The target is the addiction module toxin RelE from the Patescibacteria group, or possibly one domain of it.

Target sequence: MNHFDSLPEFEREFKRLSKRYHSLRQDFNDLEDVLRVLPTGSGKNFTIIYHSEKVKLVKVRLACKSLRGRSIRVIYAYHNDAAAFVYIEMYFKGDKTNENRERIKNYLKG

Starting antibody Fv, numbered sequentially along each chain: VH: QVQLVQSGAEVKKPGASVKVSCKAFGYTFREKEIHWVRQAPGQGLEWVGWINPSNGETKYAQKFQGRVTMTRDTSISTAYMELSRLRSDDTAVYYCARFPDGDGDDDEDVWGQGTMVTVSS VL: DIQMTQSPSSVSASVGDRVTIACRASQDGLFDVNWYQQRPGKAPQLLIYAANKLYSGVPSRFSGSGSGTDFTLTINSLQPEDFATYYCQQNLFYPITFGGGTKLEIK

This is the structural model for those sequences.
């Protein structure tokens, strides 16, 4: 059984973006349904950006009904040995061009 | 169609500064990071830094920290790199570029034509 | 800083040959690795991104593979236009770093 967790920073970002994009909770639940079957996803909407023996980091182009497109990005870690997901960052491509690389670096240290 | 066009070659004396411009065409300027990369004659590629055009955030390679400043003017879709206290080993072609962002929906990658900066006494 | 060690520094080959260029990262876990081709006097041009994805318009004789520390660019059936210098790049952690280059020369 897969376990899903989130960084505090992700939770704040998700709360803020959900106020702007009302479909976002359901859109995110749809992502989790996919991840339960395919932990690193498939196709062009899932990009592995880091891959060690114990952890993979994946960047997702999340479908968002309120935006009628895939302008939301989700960064998450999948820990193979625990079958556990940790959501690291959520952002709208209109607000920033790329993920917080320092947050990723700190996550992988600790 | 997507294009980065740089300012022309510069000849400078040691101790001077140079400012290279990079004008973007064919895409929404503030949506993509602009990186600066240099290449000394006969040598490899060296990352100088980047700027986020949407908010002006920058990151510089440590060897340039304190000598380089990257800015942008979103009203004319132009990024700038200024390098001060020039030395002869700063002689290089300076490129601005967009790198692929790894998410699969925007695979356009473009480099400017390069700006030769020559530092000579 | 992540060092990208590229080998060989040069290779001499004939049209029709298969050529393999290696790039080794100093840290594990990389996957955002790009490959560029540079002709003399020109800017680099992207061939492969995200380790193994072929950039639009690049011939299918180019392929990339690898993850973690060991990455490979392969050119199947070398063509005259392929004689150039090739660079790998890691594009995940700052500073962004390039391999030292591999000059591919006609035999």
């Amino acid at each position: 059984m897969n376990h899903f967790d989130s960084l505090p920073e992700f939770e704040r970002e998700f709360k803020r973006l959900s106020k702007r994009y009302h479909s976002l909770r359901q859109d995110f639940n749809d992502l989790e349904d996919v991840l339960r079957v395919l932990p690193t996803g498939s196709g062009k909407n899932f990009t592995i950006i880091y891959h060690s023996e114990k952890v993979k980091l994946v960047k997702v182009r999340l479908a968002c009904k309120s935006l009628r497109g895939r302008s939301i990005r989700v960064i998450y870690a999948y820990h193979n040995d625990a079958a556990a997901f940790v959501y690291i960052e959520m952002y709208f491509k209109g607000d920033k061009t790329n993920e917080n690389r320092e947050r990723i670096k700190n996550y992988l240290k600790g | 169609q997507v294009q980065l066009v740089q300012s022309g070659a510069e000849v400078k004396k040691p101790g001077a500064s140079v400012k290279v411009s990079c004008k973007a065409f064919g895409y929404t300027f503030r949506e993509k990071e602009i990186h600066w990369v240099r290449q000394a004659p006969g040598q490899g590629l060296e990352w100088v830094g980047w700027i986020n055009p949407s908010n002006g955030e920058t990151k510089y390679a440590q060897k340039f920290q304190g000598r380089v400043t990257m800015t942008r003017d979103t009203s004319i879709s132009t990024a700038y790199m200024e390098l001060s206290r020039l030395r002869s080993d700063d002689t290089a072609v300076y490129y601005c570029a967009r790198f692929p962002d790894g998410d699969g929906d925007d695979d356009e990658d473009v480099w400017g034509q390069g700006t030769m900066v020559t530092v000579s006494s | 800083d992540i060092q990208m060690t590229q080998s060989p520094s040069s290779v001499s080959a004939s049209v029709g040959d298969r050529v393999t260029i290696a790039c080794r990262a100093s840290q594990d876990g990389l996957f955002d690795v790009n490959w560029y081709q540079q002709r003399p006097g020109k800017a680099p041009q992207l061939l492969i991104y995200a380790a193994n994805k072929l950039y639009s318009g690049v011939p299918s004789r180019f392929s990339g593979s690898g993850s973690g520390t060991d990455f490979t660019l392969t050119i199947n059936s070398l063509q005259p236009e392929d004689f150039a210098t090739y660079y790998c790049q890691q594009n995940l952690f700052y500073p962004i770093t390039f391999g030292g280059g591999t000059k591919l020369e006609i035999k």

All structures and binding outcomes here are predictions, with no affinity measurements behind them.

## Candidate 1: L:F93L

L:F93L in CDR-L3 comes out level with the starting design, which remains the parent. (H: and L: mark the binder's heavy and light chains; unprefixed residues are the target's.) L:Phe93 rests against Tyr50 on a strand and Ile104 and Lys105 on a helix. Leucine meets Glu102 and Lys105 in a shifted pose, where new hydrogen bonds elsewhere may offset lost CDR-L1 contacts with Ile48 and His51.

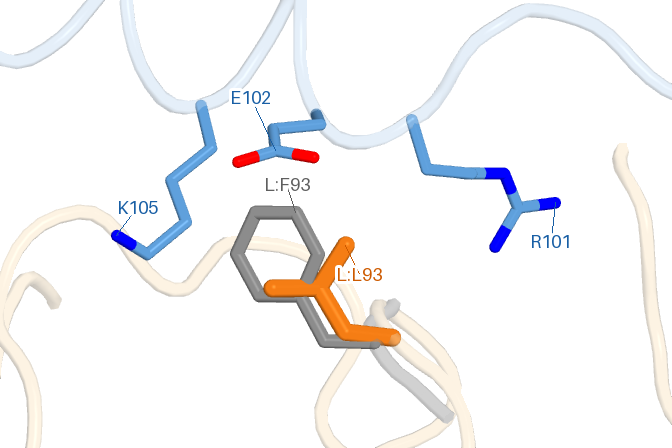
L:F93L near Arg101, Glu102 and Lys105, with the parent overlaid on the new pose, the old side chain gray, the new one orange and target residues blue. Throughout, dashed lines are the polar contacts of just the one model drawn; the discussion ignores those that don't recur across predictions.

## Candidate 2: H:K32N/H:G102D

H:K32N/H:G102D falls behind in the prediction. In the parent, H:Lys32 of CDR-H1 lies near the similarly charged Lys93, while H:Gly102 of CDR-H3 hydrogen-bonds to Thr47 through its backbone. The candidate cannot be placed reliably, and neither mutation can be blamed alone.

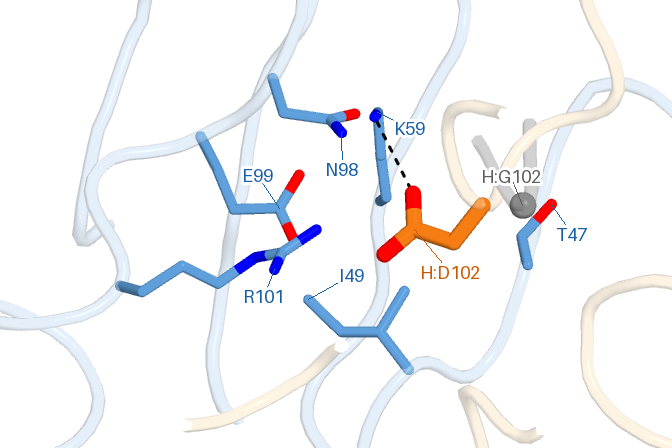
H:G102D with Thr47, Ile49, Lys59 and Glu99.

## Candidate 3: L:F93Y

The prediction puts L:F93Y behind the parent. Tyrosine adds a hydroxyl to the ring that lies against Tyr50, Ile104 and Lys105. That largely nonpolar patch may accommodate it poorly, though there is no dependable pose to confirm this.

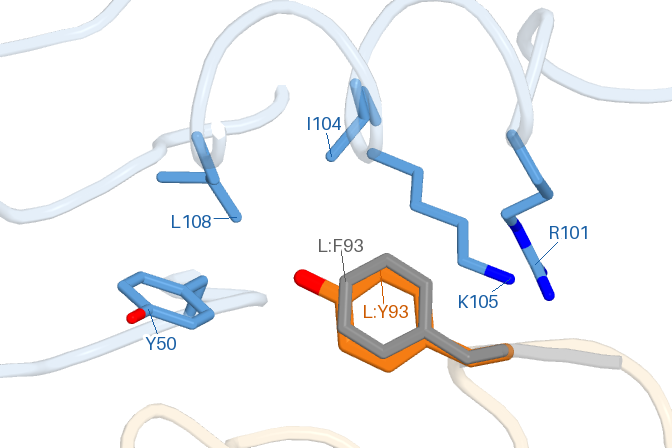
L:F93Y overlaid on the parent's pose, among Tyr50, Ile104, Lys105 and Leu108.

## Candidate 4: H:E33K

H:E33K, a charge reversal in CDR-H1, comes out behind in the prediction. H:Glu33 only brushes the loop residues Thr97 and Asn98, and the lysine variant's placement is uncertain. Added positive charge may be unwelcome beside this lysine-bearing loop.

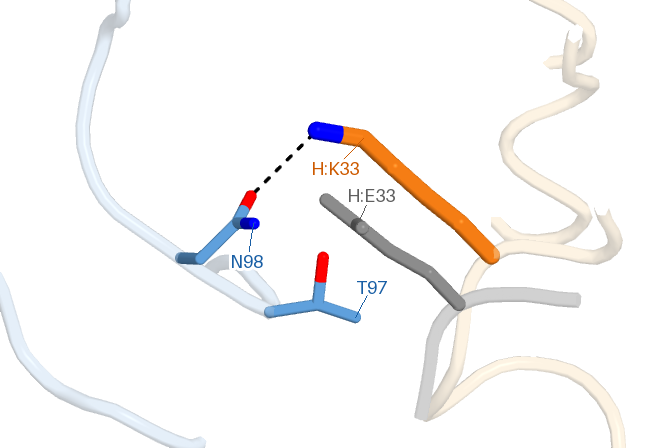
H:E33K beside Thr97 and Asn98.

## Candidate 5: L:F31D

L:F31D in CDR-L1 finishes level and is not kept. The phenylalanine leans on Ile48, whereas aspartate also touches Ile49 and His51 and hydrogen-bonds to the backbone and side chain of His51. These extra contacts bring no predicted advantage.

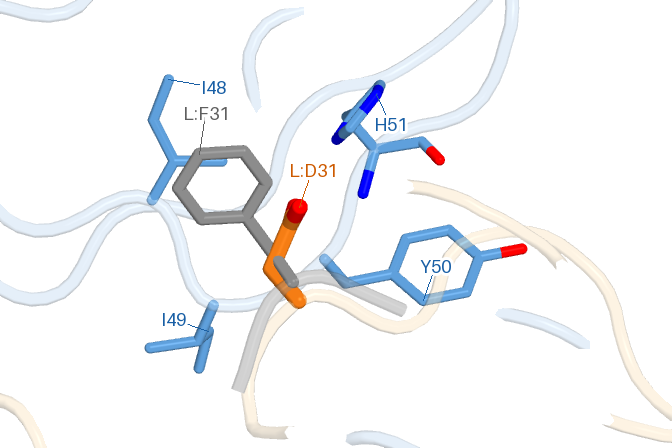
L:F31D alongside Ile48, Ile49, Tyr50 and His51.

## Candidate 6: L:D28E

With L:D28E, also in CDR-L1, the prediction is essentially unchanged. L:Asp28 grazes Tyr50, and the longer glutamate extends that faint contact to Ser52 and Glu53. It keeps the charge and finds no firm partner.

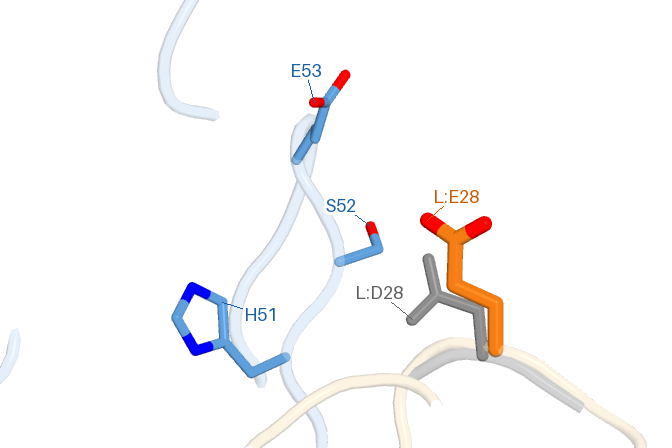
L:D28E near His51, Ser52 and Glu53.

## Candidate 7: L:D32R

L:D32R in CDR-L1 comes out far ahead in the prediction and becomes the parent. The aspartate hardly reaches Ile49 and Arg101. Arginine forms a salt bridge with Glu99, although it also sits near the positive Lys59 and Arg101.

The heavy chain gains too: H:Glu33 pairs with Arg101, H:Asp101 hydrogen-bonds to Asn98, and H:Arg30 to the Gly94 backbone. Meanwhile, Arg101 loses a backbone hydrogen bond from L:Asn91 and its packing with L:Leu92. Complementing Glu99 and seating the heavy chain more closely probably outweigh those costs.

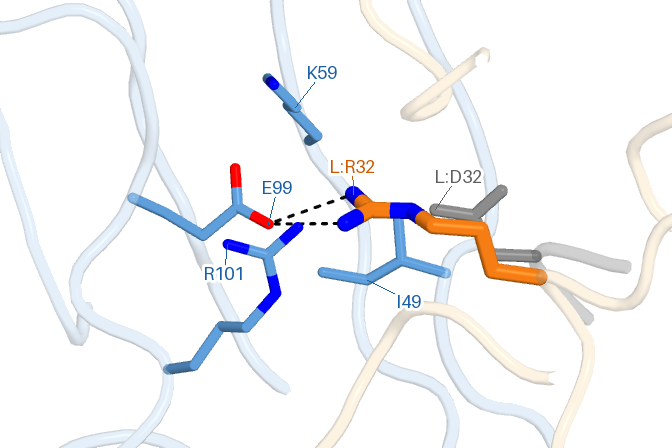
L:D32R with Ile49, Lys59, Glu99 and Arg101.

## Candidate 8: H:R30T

H:R30T in CDR-H1 ties with the new parent and is not carried forward. The shorter threonine gives up the hydrogen bond to the Gly94 backbone and only skims Thr97, which suggests that this bond contributes little.

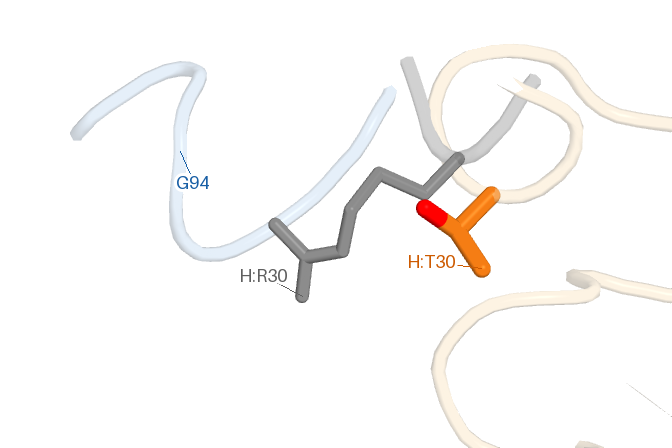
H:R30T near Gly94.

## Candidate 9: H:E33V/L:F31G

Together, H:E33V/L:F31G come out even with the parent. Valine loses the salt bridge to Arg101 and just reaches Thr97. Glycine replaces side-chain packing along Ile48 to His51 with a main-chain hydrogen bond to Ile49. Arg101 also trades its hydrogen bond with L:Tyr94 for one with the L:Asn91 backbone. The mutations may be individually harmless or may offset each other.

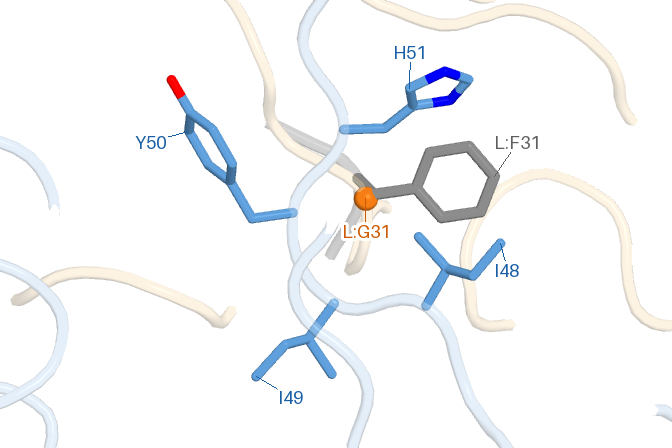
L:F31G beside Ile48, Ile49, Tyr50 and His51.

## Candidate 10: H:D101E

H:D101E in CDR-H3 leaves the prediction level. Glutamate keeps the packing and hydrogen bond with Asn98, adding a salt bridge to Arg101 and a backbone hydrogen bond to Lys59. Nearby binder aspartates pick up Arg61 and Arg73, while H:Arg30 releases Gly94. The contacts do not explain why this richer network fares no better.

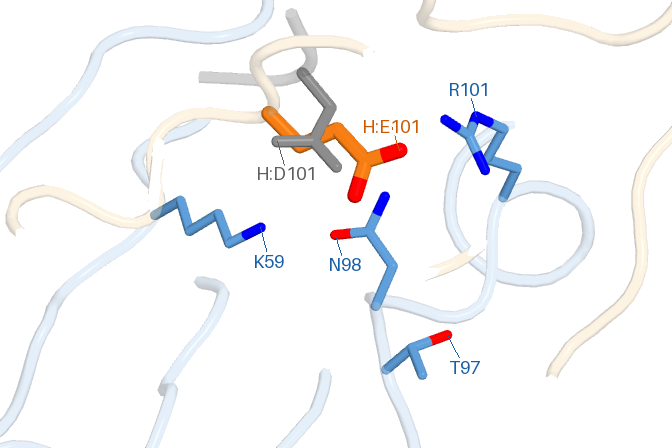
H:D101E among Lys59, Thr97, Asn98 and Arg101.

## Candidate 11: L:F93D

L:F93D comes out far behind in the prediction. The parent's ring covers Tyr50, Ile104, Lys105 and Leu108, while aspartate offers only a salt bridge to Lys105. L:Leu92 also loses its hold on Ile49 and Arg101, and H:Glu33 its salt bridge. Despite some new contacts elsewhere, an ion pair appears to be a poor substitute for burying this nonpolar surface.

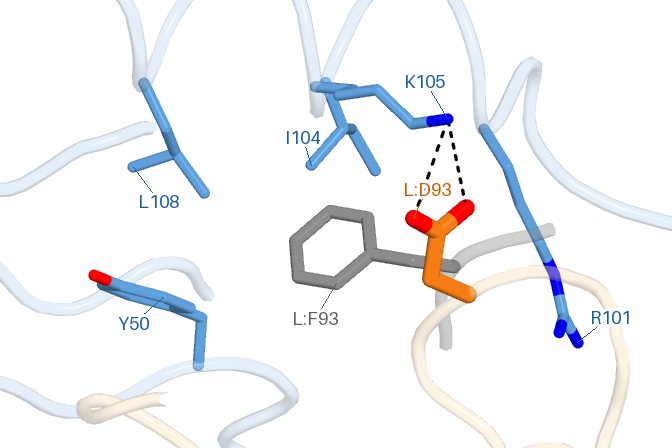
L:F93D with Tyr50, Ile104, Lys105 and Leu108.

## Candidate 12: H:K59Y

H:K59Y in CDR-H2 is on a par with the parent. Lysine and tyrosine alike make only glancing contact with Glu102, so the position looks peripheral. New packing between H:Asp103 and Arg73 makes no evident difference.

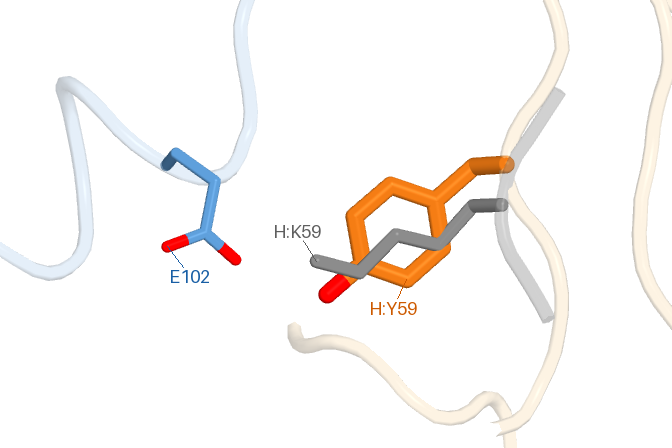
H:K59Y near Glu102.

## Candidate 13: L:Y94D/L:I96V

The CDR-L3 pair L:Y94D/L:I96V comes out level. L:Tyr94 lies against Arg101 and hydrogen-bonds to it; aspartate keeps the packing and forms a salt bridge instead. Neither residue at L:96 touches the target consistently. Elsewhere, H:Asp101 lets go of Asn98, and H:Lys32 is no longer close to Lys93.

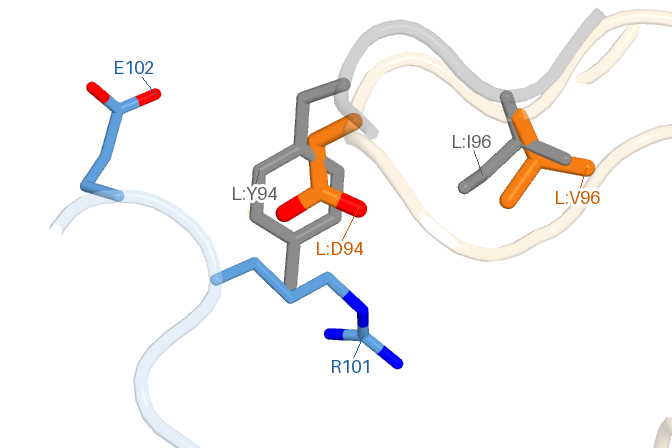
L:Y94D/L:I96V with Arg101 and Glu102.

## Candidate 14: L:G29M/L:Y94L

L:G29M/L:Y94L lands far behind in the prediction. In the parent, L:Gly29 of CDR-L1 pairs backbone to backbone with His51, and L:Tyr94 hydrogen-bonds to Arg101. Methionine might distort the loop, and leucine has no polar group for the arginine. With no trustworthy pose and neither mutation tried alone, the cause stays open.

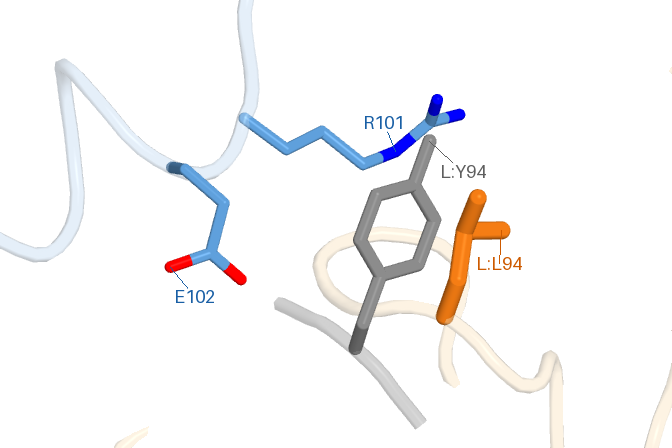
L:Y94L beside Arg101 and Glu102.

## Candidate 15: H:G102Y/L:F93M

The prediction places H:G102Y/L:F93M far behind the parent. Tyrosine adds bulk where the glycine backbone meets Thr47, and flexible methionine replaces the ring between Tyr50 and the helix. Either could hurt, but the modelled complex is too uncertain to show which.

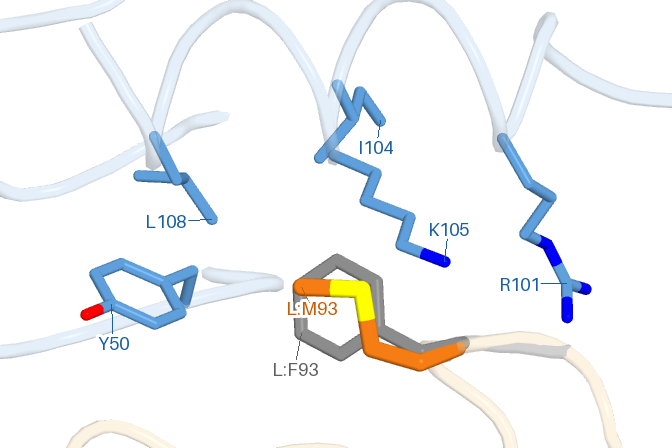
L:F93M among Tyr50, Ile104, Lys105 and Leu108.

## Candidate 16: H:N52D

H:N52D in CDR-H2 comes out ahead in the prediction and joins L:D32R in the parent. Asparagine simply rests on Thr97. Aspartate, similar in size but a stronger acceptor, keeps that contact and hydrogen-bonds to the threonine's backbone and side chain. H:Asn55 also gains a bond to the Asp95 backbone, so a firmer hold on this loop is the likely benefit.

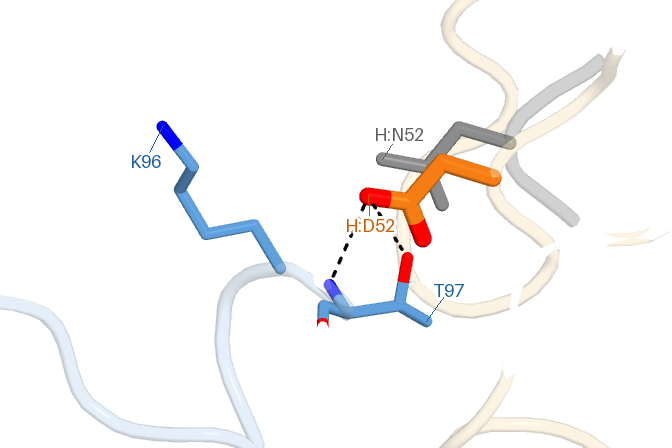
H:N52D next to Lys96 and Thr97.

## Candidate 17: H:D101M/L:F31A

H:D101M/L:F31A moves ahead in the prediction, and both mutations are kept. Methionine stays against Asn98 without the aspartate's hydrogen bond, and alanine retains Ile49 but gives up Ile48.

Contacts shift along CDR-H3. H:Gly102 loses its bond to Thr47, H:Asp103 leaves Arg73 and Lys93 and approaches the like-charged Glu99, and H:Asp105 takes up a salt bridge with Lys93. These changes do not clearly explain the gain, and neither mutation can be credited alone.

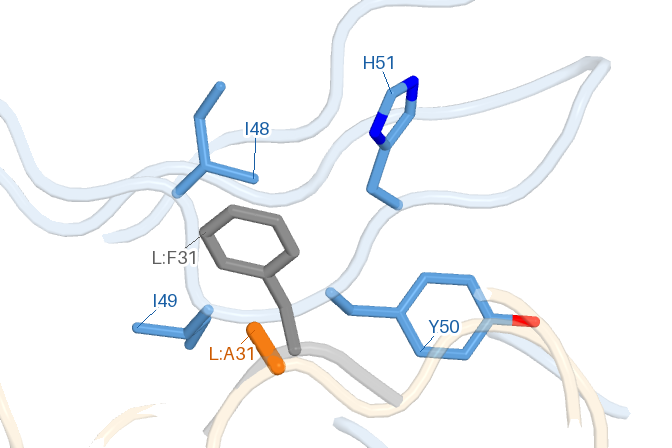
L:F31A alongside Ile48, Ile49, Tyr50 and His51.

## The resulting design

Candidate 17 is the best overall. It carries H:N52D/H:D101M/L:F31A/L:D32R and comes out far ahead of the starting design in the prediction, with a confidently modelled interface.

Final sequence: VH: QVQLVQSGAEVKKPGASVKVSCKAFGYTFREKEIHWVRQAPGQGLEWVGWIDPSNGETKYAQKFQGRVTMTRDTSISTAYMELSRLRSDDTAVYYCARFPMGDGDDDEDVWGQGTMVTVSS VL: DIQMTQSPSSVSASVGDRVTIACRASQDGLARVNWYQQRPGKAPQLLIYAANKLYSGVPSRFSGSGSGTDFTLTINSLQPEDFATYYCQQNLFYPITFGGGTKLEIK

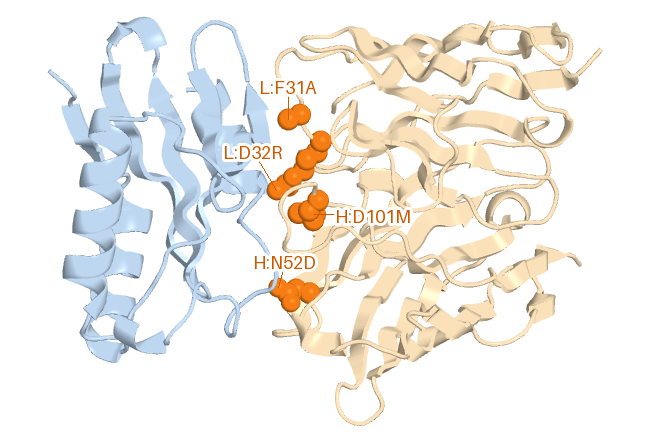
The whole final complex, with the target pale blue, the binder pale orange and side chains that differ from the start as orange spheres.

## What this target wants

The predictions favor a hydrophobic side chain at L:93, where phenylalanine covers Tyr50, Ile104, Lys105 and Leu108, beside L:Leu92 on Ile49 and Tyr50. Leucine at L:93 is tolerated, with a shifted pose. They also favor arginine at L:32 to pair with Glu99, and aspartate at H:52 to hydrogen-bond with Thr97.

In the final model, H:Glu33 and L:Tyr94 engage Arg101, and L:94 seems to suit a polar partner for it. H:Asp103 and H:Asp105 face the basic cluster of Lys59, Arg61, Arg73 and Lys93, though neither is varied. Methionine at H:101 and alanine at L:31 are favored as a pair, while L:28, H:30 and H:59 are indifferent to the replacements tried.

The predictions argue against tyrosine or aspartate at L:93 and lysine at H:33. More tentatively, since the evidence comes only from double mutations, they favor keeping glycine at L:29 and H:102.